# Stepwise Replacements in an Antibody Fv Directed at an Anti-Sigma Factor Antagonist

The target is an anti-sigma factor antagonist from Spirochaetota; the sequence shown may be one domain of it.

Target sequence: MEYHIEERKDVIIIYCQERLDINSSWSLEEEVMEKIDKNFKYFVFEFTNTQYISSSGIRVIVSTHNKLKSRGGALYLANPSDSVRVILKLVELEGILNIVDSLETALNAINEKRK

Starting Fv, numbered sequentially along each chain, with H: for heavy and L: for light: VH: DVQLQESGPSLVKPSQTLSLTCSVTGDSITSSSWSWIRKFPGNRLEYMGFVDEWGDTYYNPSLKSRISITRDTSKNQYYLDLNSVTTEDTATYYCANYRKYYWGQGTLVTVSA VL: DIVLTQSPATLSVTPGNSVSLSCRASQSVNKFLHWYQQKSHESPRLLIKYASELESGIPSRFSGSGSGTDFTLSINSVETEDFGMYFCQQSAQPSTTFGGGTKLEIK

The two are predicted to dock like this:
């Protein structure tokens, strides 16, 4: 129901809530910024349970993507639902963001990027 | 380094609009969120609101009917307008990065007849 | 709004002694509580972010602890440059708020 965070070595995995509304998006951004301050550069937003993303959620995703890219890292979006994919396609972000169909695909991609 | 500098009048009459400018150097105002904060006599701090990197704003509910925060990306400036001021609005006004890592020097604005 | 209550309002201390300042939130702010110092005629300066993370350039005699609703700023062996106002601030909600402050003064 609530989000939770898993740290695997140098990767932060955030298991997002069912809805990324204004309050949950604010919380997501605060968690991201705290981890960036601790020099984490690799993040996965796990969307298995996420069915809705507001405009606030989109802004946090884009901001996180850009901030990590500028620091030589990456953000991956894992397991987006059909409804989330439609939203990302509608705002023309599907080709820009790193969207993958599993957490393991995200972790593998991060491992290859570090080489 | 990011630097912020407030400018505007130091004296405003009651019922008028207080208008301040924050000039930002060392970073683009479209790359972060930028806020206004004020400190009353007696050392109480009040967060007023912010403008984000998309140009959207959030305002403290206590000020919502009177406050406007805008920006001009070509000048790398953002602005505070506070309408219908009273002597209760006398304070030192600060512009600040949303994360509060960078603050301006502050500007004292006195509201007096 | 989340109300942050700081205590004491004023704390008198002899340099060299250690002090603790309290900030209590009206509801959980998780770890999203930050501490600022403000000396006379200066802008606020960030000391501690996310409850316990020391900001770069801040002396190690400053430390923060707590989570949820109860937070403490500790100053080990207070120095004369430490006197001034101390504020806590929460960022757990878009409606961010500050505490009322604690004045640290020479005894």
């Amino acid at each position: 129901m609530e989000y939770h965070i898993e740290e695997r070595k140098d990767v932060i995995i955030i298991y997002c809530q069912e809805r990324l509304d204004i309050n949950s998006s604010w919380s997501l951004e605060e968690e991201v910024m705290e981890k960036i301050d601790k020099n984490f550069k690799y993040f996965v937003f796990e969307f298995t349970n996420t069915q809705y993303i507001s405009s606030s959620g989109i802004r946090v995703i884009v901001s996180t993507h850009n901030k990590l890219k500028s620091r030589g890292g990456a953000l991956y979006l894992a397991n987006p639902s059909d409804s989330v994919r439609v939203i990302l396609k509608l705002v023309e972000l599907e080709g820009i963001l790193n969207i993958v169909d599993s957490l393991e695909t995200a972790l593998n991609a991060i491992n290859e990027k570090r080489k | 380094d990011v630097q912020l500098q407030e400018s505007g009048p130091s004296l405003v009459k009651p019922s008028q609009t207080l208008s301040l400018t924050c000039s930002v150097t060392g970073d683009s105002i479209t790359s972060s969120s930028w806020s206004w904060i004020r400190k009353f006599p007696g050392n109480r701090l009040e967060y007023m609101g912010f403008v984000d990197e998309w140009g959207d704003t959030y305002y403290n509910p206590s000020l919502k009917s009177r406050i406007s925060i805008t920006r001009d990306t070509s000048k790398n400036q953002y602005y505070l307008d506070l309408n219908s001021v009273t002597t209760e609005d006398t304070a030192t006004y600060y512009c600040a990065n949303y994360r509060k890592y960078y603050w301006g020097q502050g500007t004292l604005v006195t509201v007096s007849a | 709004d989340i109300v942050l209550t700081q205590s004491p309002a004023t704390l008198s201390v002899t340099p060299g002694n250690s002090v603790s300042l309290s900030c209590r939130a009206s509801q959980s702010v998780n770890k999203f509580l930050h501490w600022y110092q403000q000396k006379s005629h200066e802008s606020p300066r960030l000391l501690i972010k996310y409850a316990s993370e020391l900001e770069s350039g801040i002396p190690s005699r400053f430390s923060g602890s707590g989570s949820g609703t109860d937070f403490t700023l500790s100053i080990n062996s207070v120095e004369t440059e430490d006197f001034g106002m101390y504020f806590c601030q929460q960022s757990a909600q878009p409606s961010t708020t500050f505490g009322g402050g604690t004045k640290l003064e020479i005894k």

Every structure, contact and effect on binding described here is the output of a prediction model, not of a laboratory measurement.

1. The first step joins two replacements, H:E53Y in CDR-H2 + L:A92F in CDR-L3. H:E53 sits near target E29, acid facing acid, while L:A92 only grazes target W26. Predicted affinity falls steeply, and the incumbent stays. The model offers no trustworthy placement for this variant, so no new contacts can be read. Two added aromatic rings may simply be too bulky here, though the pair cannot be separated.

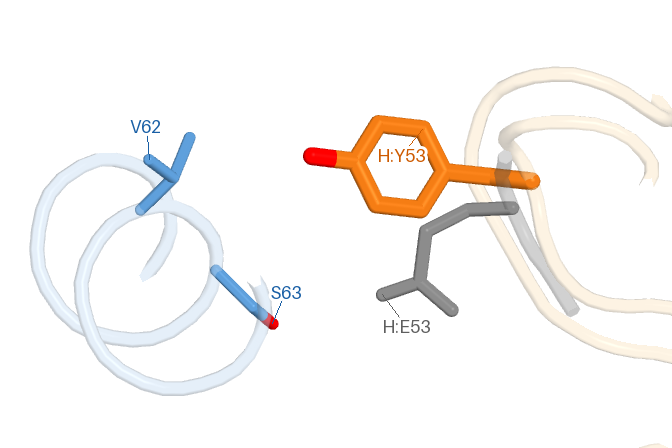
Close-up of H:E53Y laid onto the earlier design's pose, with the old side chain gray, the new one orange, and target V62 and S63 blue. Each close-up shows one of several predicted models, with close polar atoms joined by dashes; the text follows the consensus of the predictions, so the two can differ.

2. Both replacements of the next step lie in CDR-L3: L:A92Y + L:P94T. L:A92 has its slight touch on target W26, and L:P94 packs against the same tryptophan. Predicted binding is far weaker, so neither is kept. Again the complex has no reliable pose. Bulk at 92 and the loss of proline's nonpolar surface at 94 are both plausible causes.

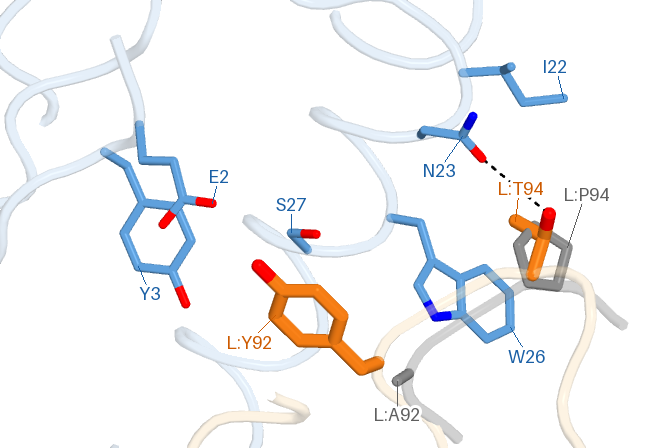
Close-up of L:A92Y and L:P94T, with target E2, Y3, I22, N23, W26 and S27.

3. Step 3 is a single replacement in CDR-L1, L:F32R. The phenylalanine lies against target E30 and E31. The variant comes out far behind in the prediction, and the incumbent is unchanged. An arginine facing two acids looks favorable on paper, yet the model cannot place the complex with confidence, and the known contacts do not explain why.

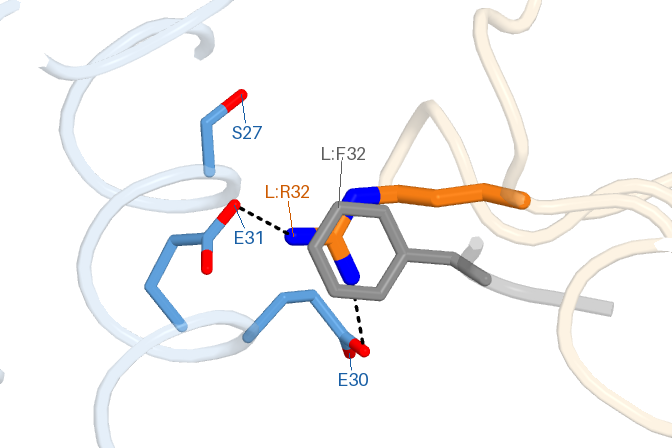
Close-up of L:F32R, with target S27, E30 and E31.

4. Here H:Y101V in CDR-H3 + L:Y50L in CDR-L2 are tried together. H:Y101 hydrogen-bonds to target D37, and L:Y50 packs against target E34. Predicted affinity drops by a large margin; both tyrosines remain. No dependable pose emerges. Valine and leucine have no polar side-chain group to offer these acids, which probably contributes.

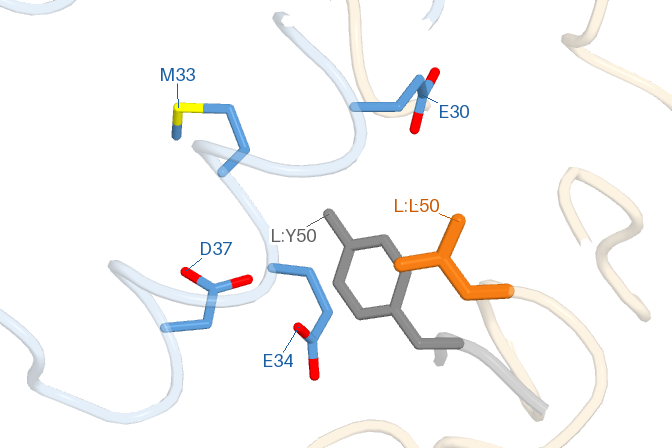
Close-up of L:Y50L, with target E30, M33, E34 and D37.

5. Step 5 is H:Y98W in CDR-H3, where the tyrosine packs against target W26. Predicted affinity is essentially unchanged, and the incumbent stays. The new tryptophan keeps the contact with W26. Nearby, H:E53 gains a salt bridge with target R59, while H:D56 gives up its own and hydrogen-bonds to target S55 instead. Swapping one aromatic ring for another likely preserves most of what matters here.

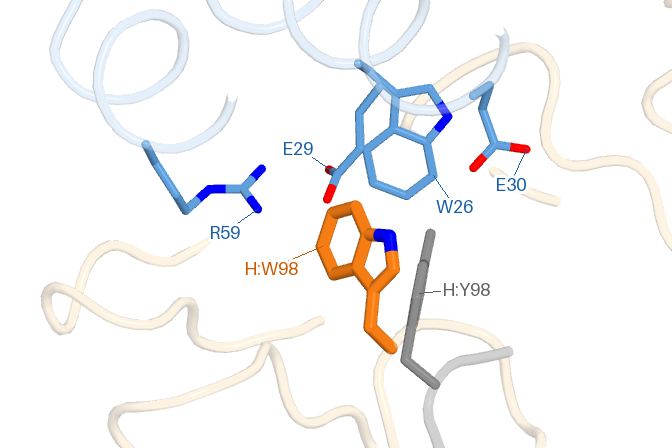
Close-up of H:Y98W, with target W26, E29, E30 and R59.

6. The neighboring residue changes next, as H:R99W. This arginine forms a salt bridge with target E30 and packs on target M33. Predicted binding is much weaker, and H:R99 is retained. The model does not settle on a credible pose. Loss of a positive charge beside an acid is the likeliest reason.

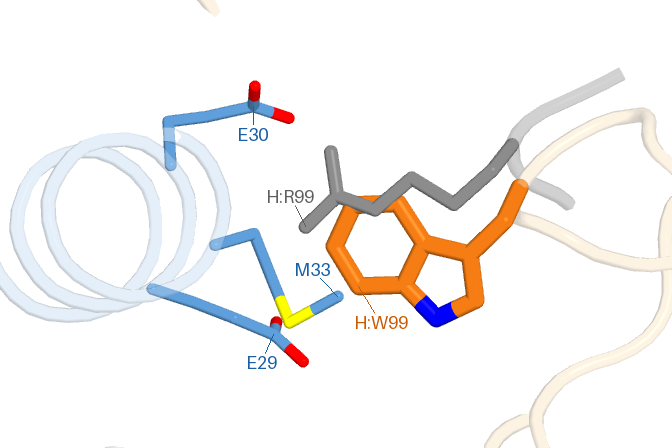
Close-up of H:R99W, with target E29, E30 and M33.

7. Two light-chain replacements follow, L:N30W in CDR-L1 + L:K49Y in the framework. L:N30 makes slight contact with target Y3 and E31; L:K49 packs on target D37 and forms a salt bridge with it. The pair falls far behind in the prediction and is dropped. Its pose is not reliable either. Tyrosine cannot supply lysine's charge to D37, a probable cost, though the tryptophan may also contribute.

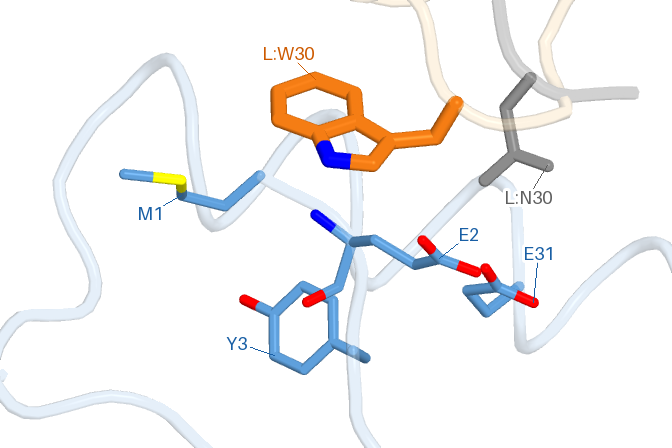
Close-up of L:N30W, with target M1, E2, Y3 and E31.

8. Step 8 returns to CDR-H2 with H:E53D, which keeps the negative charge on a shorter side chain. The glutamate still sits near target E29. The variant comes out ahead in the prediction and becomes the incumbent. H:D53 now forms a salt bridge with target R59 and hydrogen-bonds to target S63, while H:D56 loses its salt bridge with R59. The shorter acid seems to pair with R59 rather than face E29.

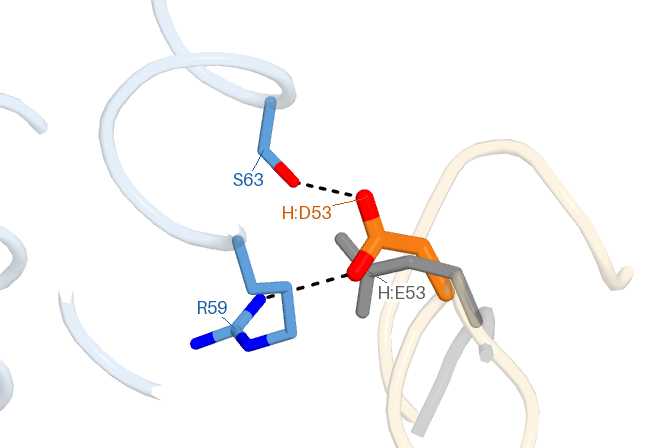
Close-up of H:E53D, with target R59 and S63.

9. In CDR-H1, H:S33H replaces a serine that has no lasting contact with the target. The prediction puts the variant level with the incumbent, which therefore stays. The histidine does pack on target W26, and H:R99 gains a salt bridge with target E29. These additions look useful, and the contacts do not show why they bring no benefit.

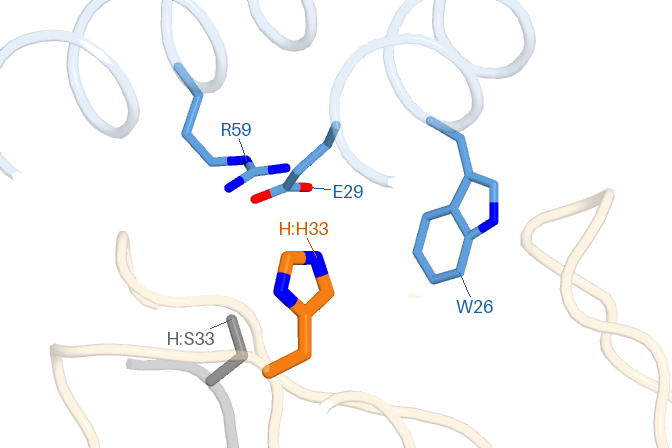
Close-up of H:S33H, with target W26, E29 and R59.

10. H:Y98R revisits CDR-H3. In the incumbent, H:Y98 packs on target W26 and hydrogen-bonds to target E30. Predicted affinity rises, and the arginine is carried forward. It still lies against W26 and adds salt bridges with both E29 and E30, at the price of sitting near the like charge of target R59. Attraction to two acids probably outweighs that repulsion.

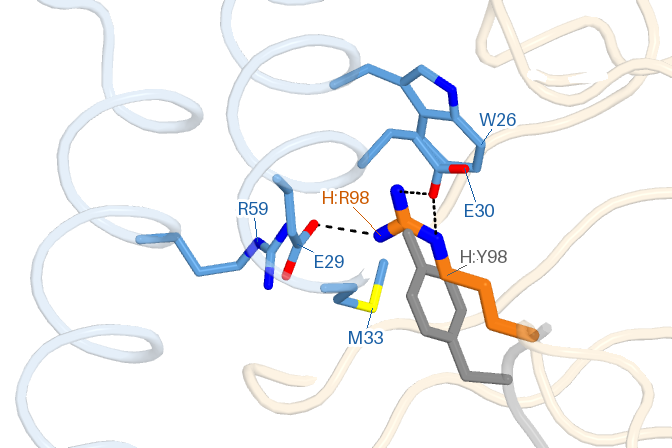
Close-up of H:Y98R, with target W26, E29, E30, M33 and R59.

11. This step combines H:S32D in CDR-H1 + H:R99W, the latter now beside H:R98. H:S32 has no steady contact; H:R99 packs on target M33 and forms a salt bridge with target D37. Predicted binding is stronger, and both replacements join the incumbent. H:W99 packs on target E29, E30 and M33, H:D32 still touches nothing steadily, and H:Y101 loses its hydrogen bond to D37. With H:R98 already serving the acids, position 99 may be freer to offer an aromatic surface, but any share owed to H:S32D is unresolved.

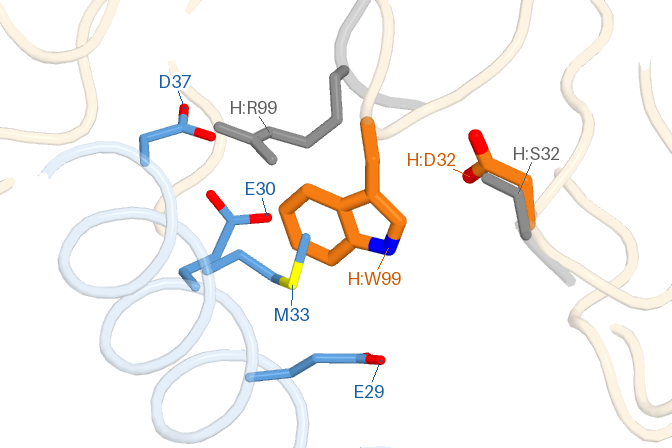
Close-up of H:S32D and H:R99W, with target E29, E30, M33 and D37.

12. H:R98S + L:F32H are tested next. H:R98 holds target W26, E29 and E30; L:F32 packs on target E30 and E31. Predicted affinity falls, and the incumbent is kept. H:S98 has no steady contact, whereas L:H32 packs on target M1 and E30 and hydrogen-bonds to E30. Losing the arginine's charge is a likely cause, though the histidine's part cannot be separated.

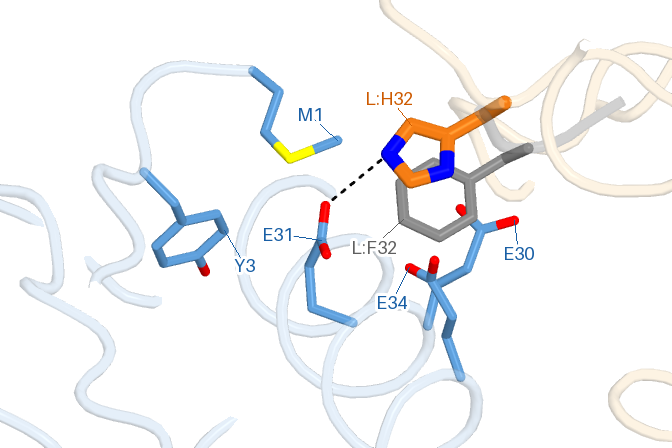
Close-up of L:F32H, with target M1, Y3, E30, E31 and E34.

13. The following pair is H:W99G + L:Y50D. H:W99 covers target E29, E30 and M33, and L:Y50 packs on target E34. The variant lands far behind in the prediction, so both old residues stay. H:G99 has no steady contact, and L:D50 still packs on E34 but sets acid against acid. New contacts from H:K100 to E30 and H:Y101 to D37 evidently do not compensate for the lost aromatic surface and added repulsion.

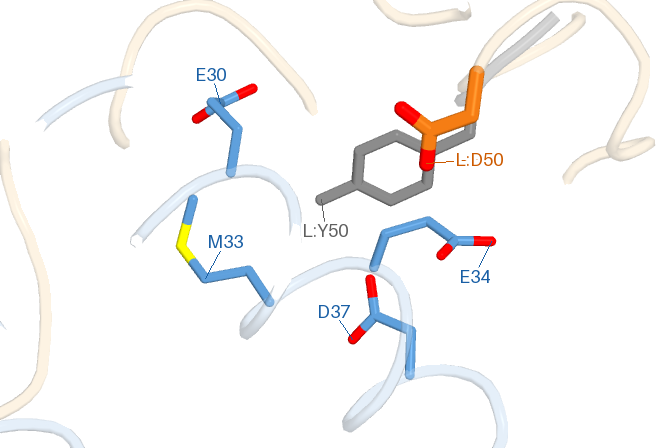
Close-up of L:Y50D, with target E30, M33, E34 and D37.

14. Step 14 joins L:F32M in CDR-L1 + L:S91D in CDR-L3. L:F32 packs on target E30 and E31; L:S91 hydrogen-bonds to target E30 and, through its backbone, to target W26. Predicted binding is far weaker, and neither replacement is kept. No pose can be trusted. A new negative charge close to E30 is a likely problem, but the methionine is not cleared.

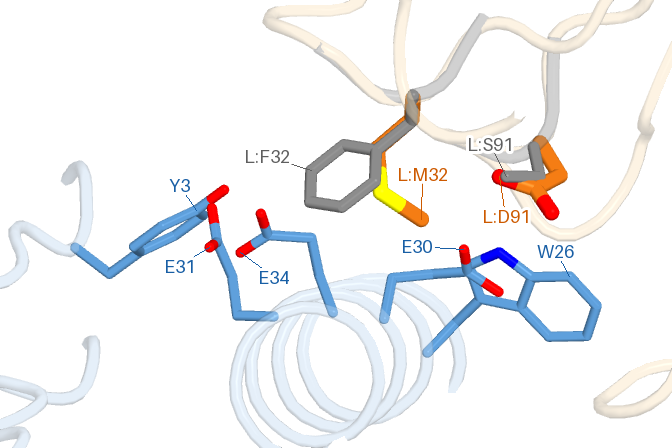
Close-up of L:F32M and L:S91D laid onto the earlier design's pose, with target Y3, W26, E30, E31 and E34.

15. H:R98K + L:K49H alter two basic residues. H:R98 has its packing on target W26 and salt bridges with E29 and E30; L:K49 has its salt bridge with target D37. The pair comes out behind in the prediction, leaving the incumbent in place. H:K98 keeps W26 and E29 but not the E30 salt bridge, and L:H49 has no steady contact, although H:Y101 now reaches D37. Weaker charge pairing at both sites fits the result.

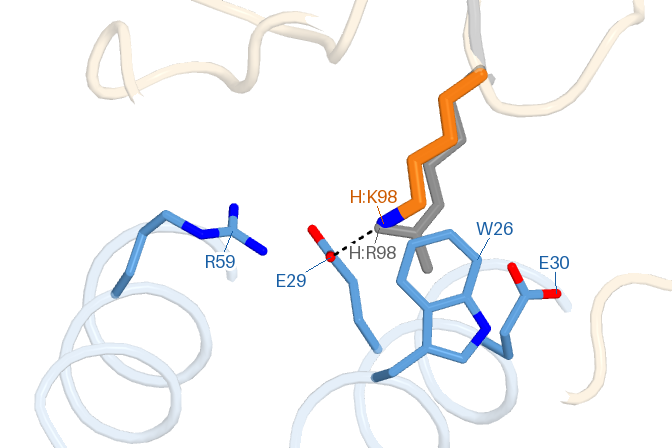
Close-up of H:R98K, with target W26, E29, E30 and R59.

16. H:Y101F + L:E53T complete the series. H:Y101 has no steady contact in the incumbent. L:E53, in CDR-L2, lies near the like charges of target E34 and D37 while forming a salt bridge with target K38. Predicted affinity rises, and both replacements are adopted. H:F101 remains without steady contact, and L:T53 only brushes D37. Relief from repulsion probably outweighs the lost K38 salt bridge, though H:Y101F may also contribute.

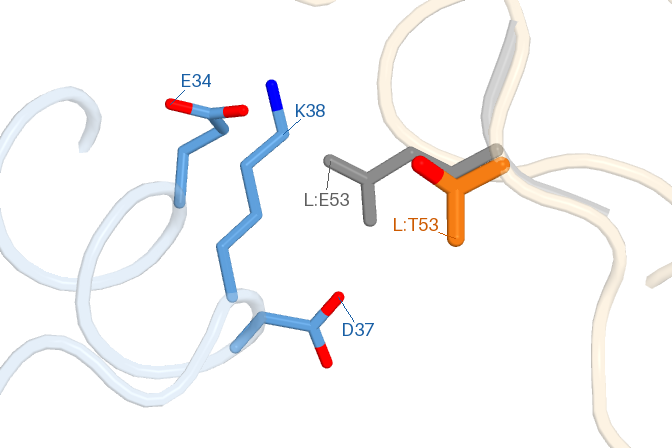
Close-up of L:E53T, with target E34, D37 and K38.

The best design overall is the one left by step 16, carrying H:S32D, H:E53D, H:Y98R, H:R99W, H:Y101F and L:E53T. Its predicted binding is far stronger than that of the starting Fv.

Final design: VH: DVQLQESGPSLVKPSQTLSLTCSVTGDSITSDSWSWIRKFPGNRLEYMGFVDDWGDTYYNPSLKSRISITRDTSKNQYYLDLNSVTTEDTATYYCANRWKFYWGQGTLVTVSA VL: DIVLTQSPATLSVTPGNSVSLSCRASQSVNKFLHWYQQKSHESPRLLIKYASTLESGIPSRFSGSGSGTDFTLSINSVETEDFGMYFCQQSAQPSTTFGGGTKLEIK

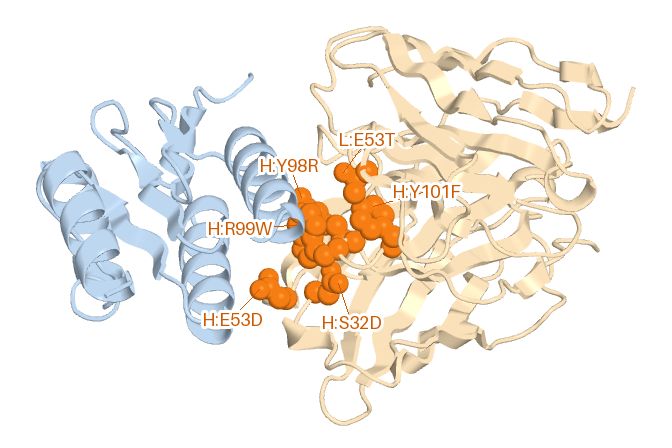
The whole final complex, with the target pale blue, the binder pale orange, and the side chains that differ from the start as orange spheres.

The predictions favor a binder that matches this target's charges and covers its exposed W26 and M33. In CDR-H2, H:D52 and H:D53 pair with target R59, and the shorter acid at 53 is favored over glutamate. H:F50 and H:W54 add aromatic packing, on W26 and around R59 respectively.

In CDR-H3, position 98 favors arginine, which meets W26, E29 and E30 together; lysine and serine fare worse, each in a pair. Tryptophan at 99 is favored only in the later background: alone in the starting design it does badly, and H:S32D arrives with it when it succeeds.

On the light chain, the predictions favor keeping L:F32, L:K49 and L:Y50. Arginine at 32 fails by itself, while the other evidence at these three positions comes from pairs. L:S91 and L:P94 also appear worth keeping, with the same doubt.

What to avoid is new negative charge facing E30, E34 or D37, and probably aromatic bulk at L:A92. An uncharged residue at L:53 looks preferable to glutamate, though that too rests on a paired replacement.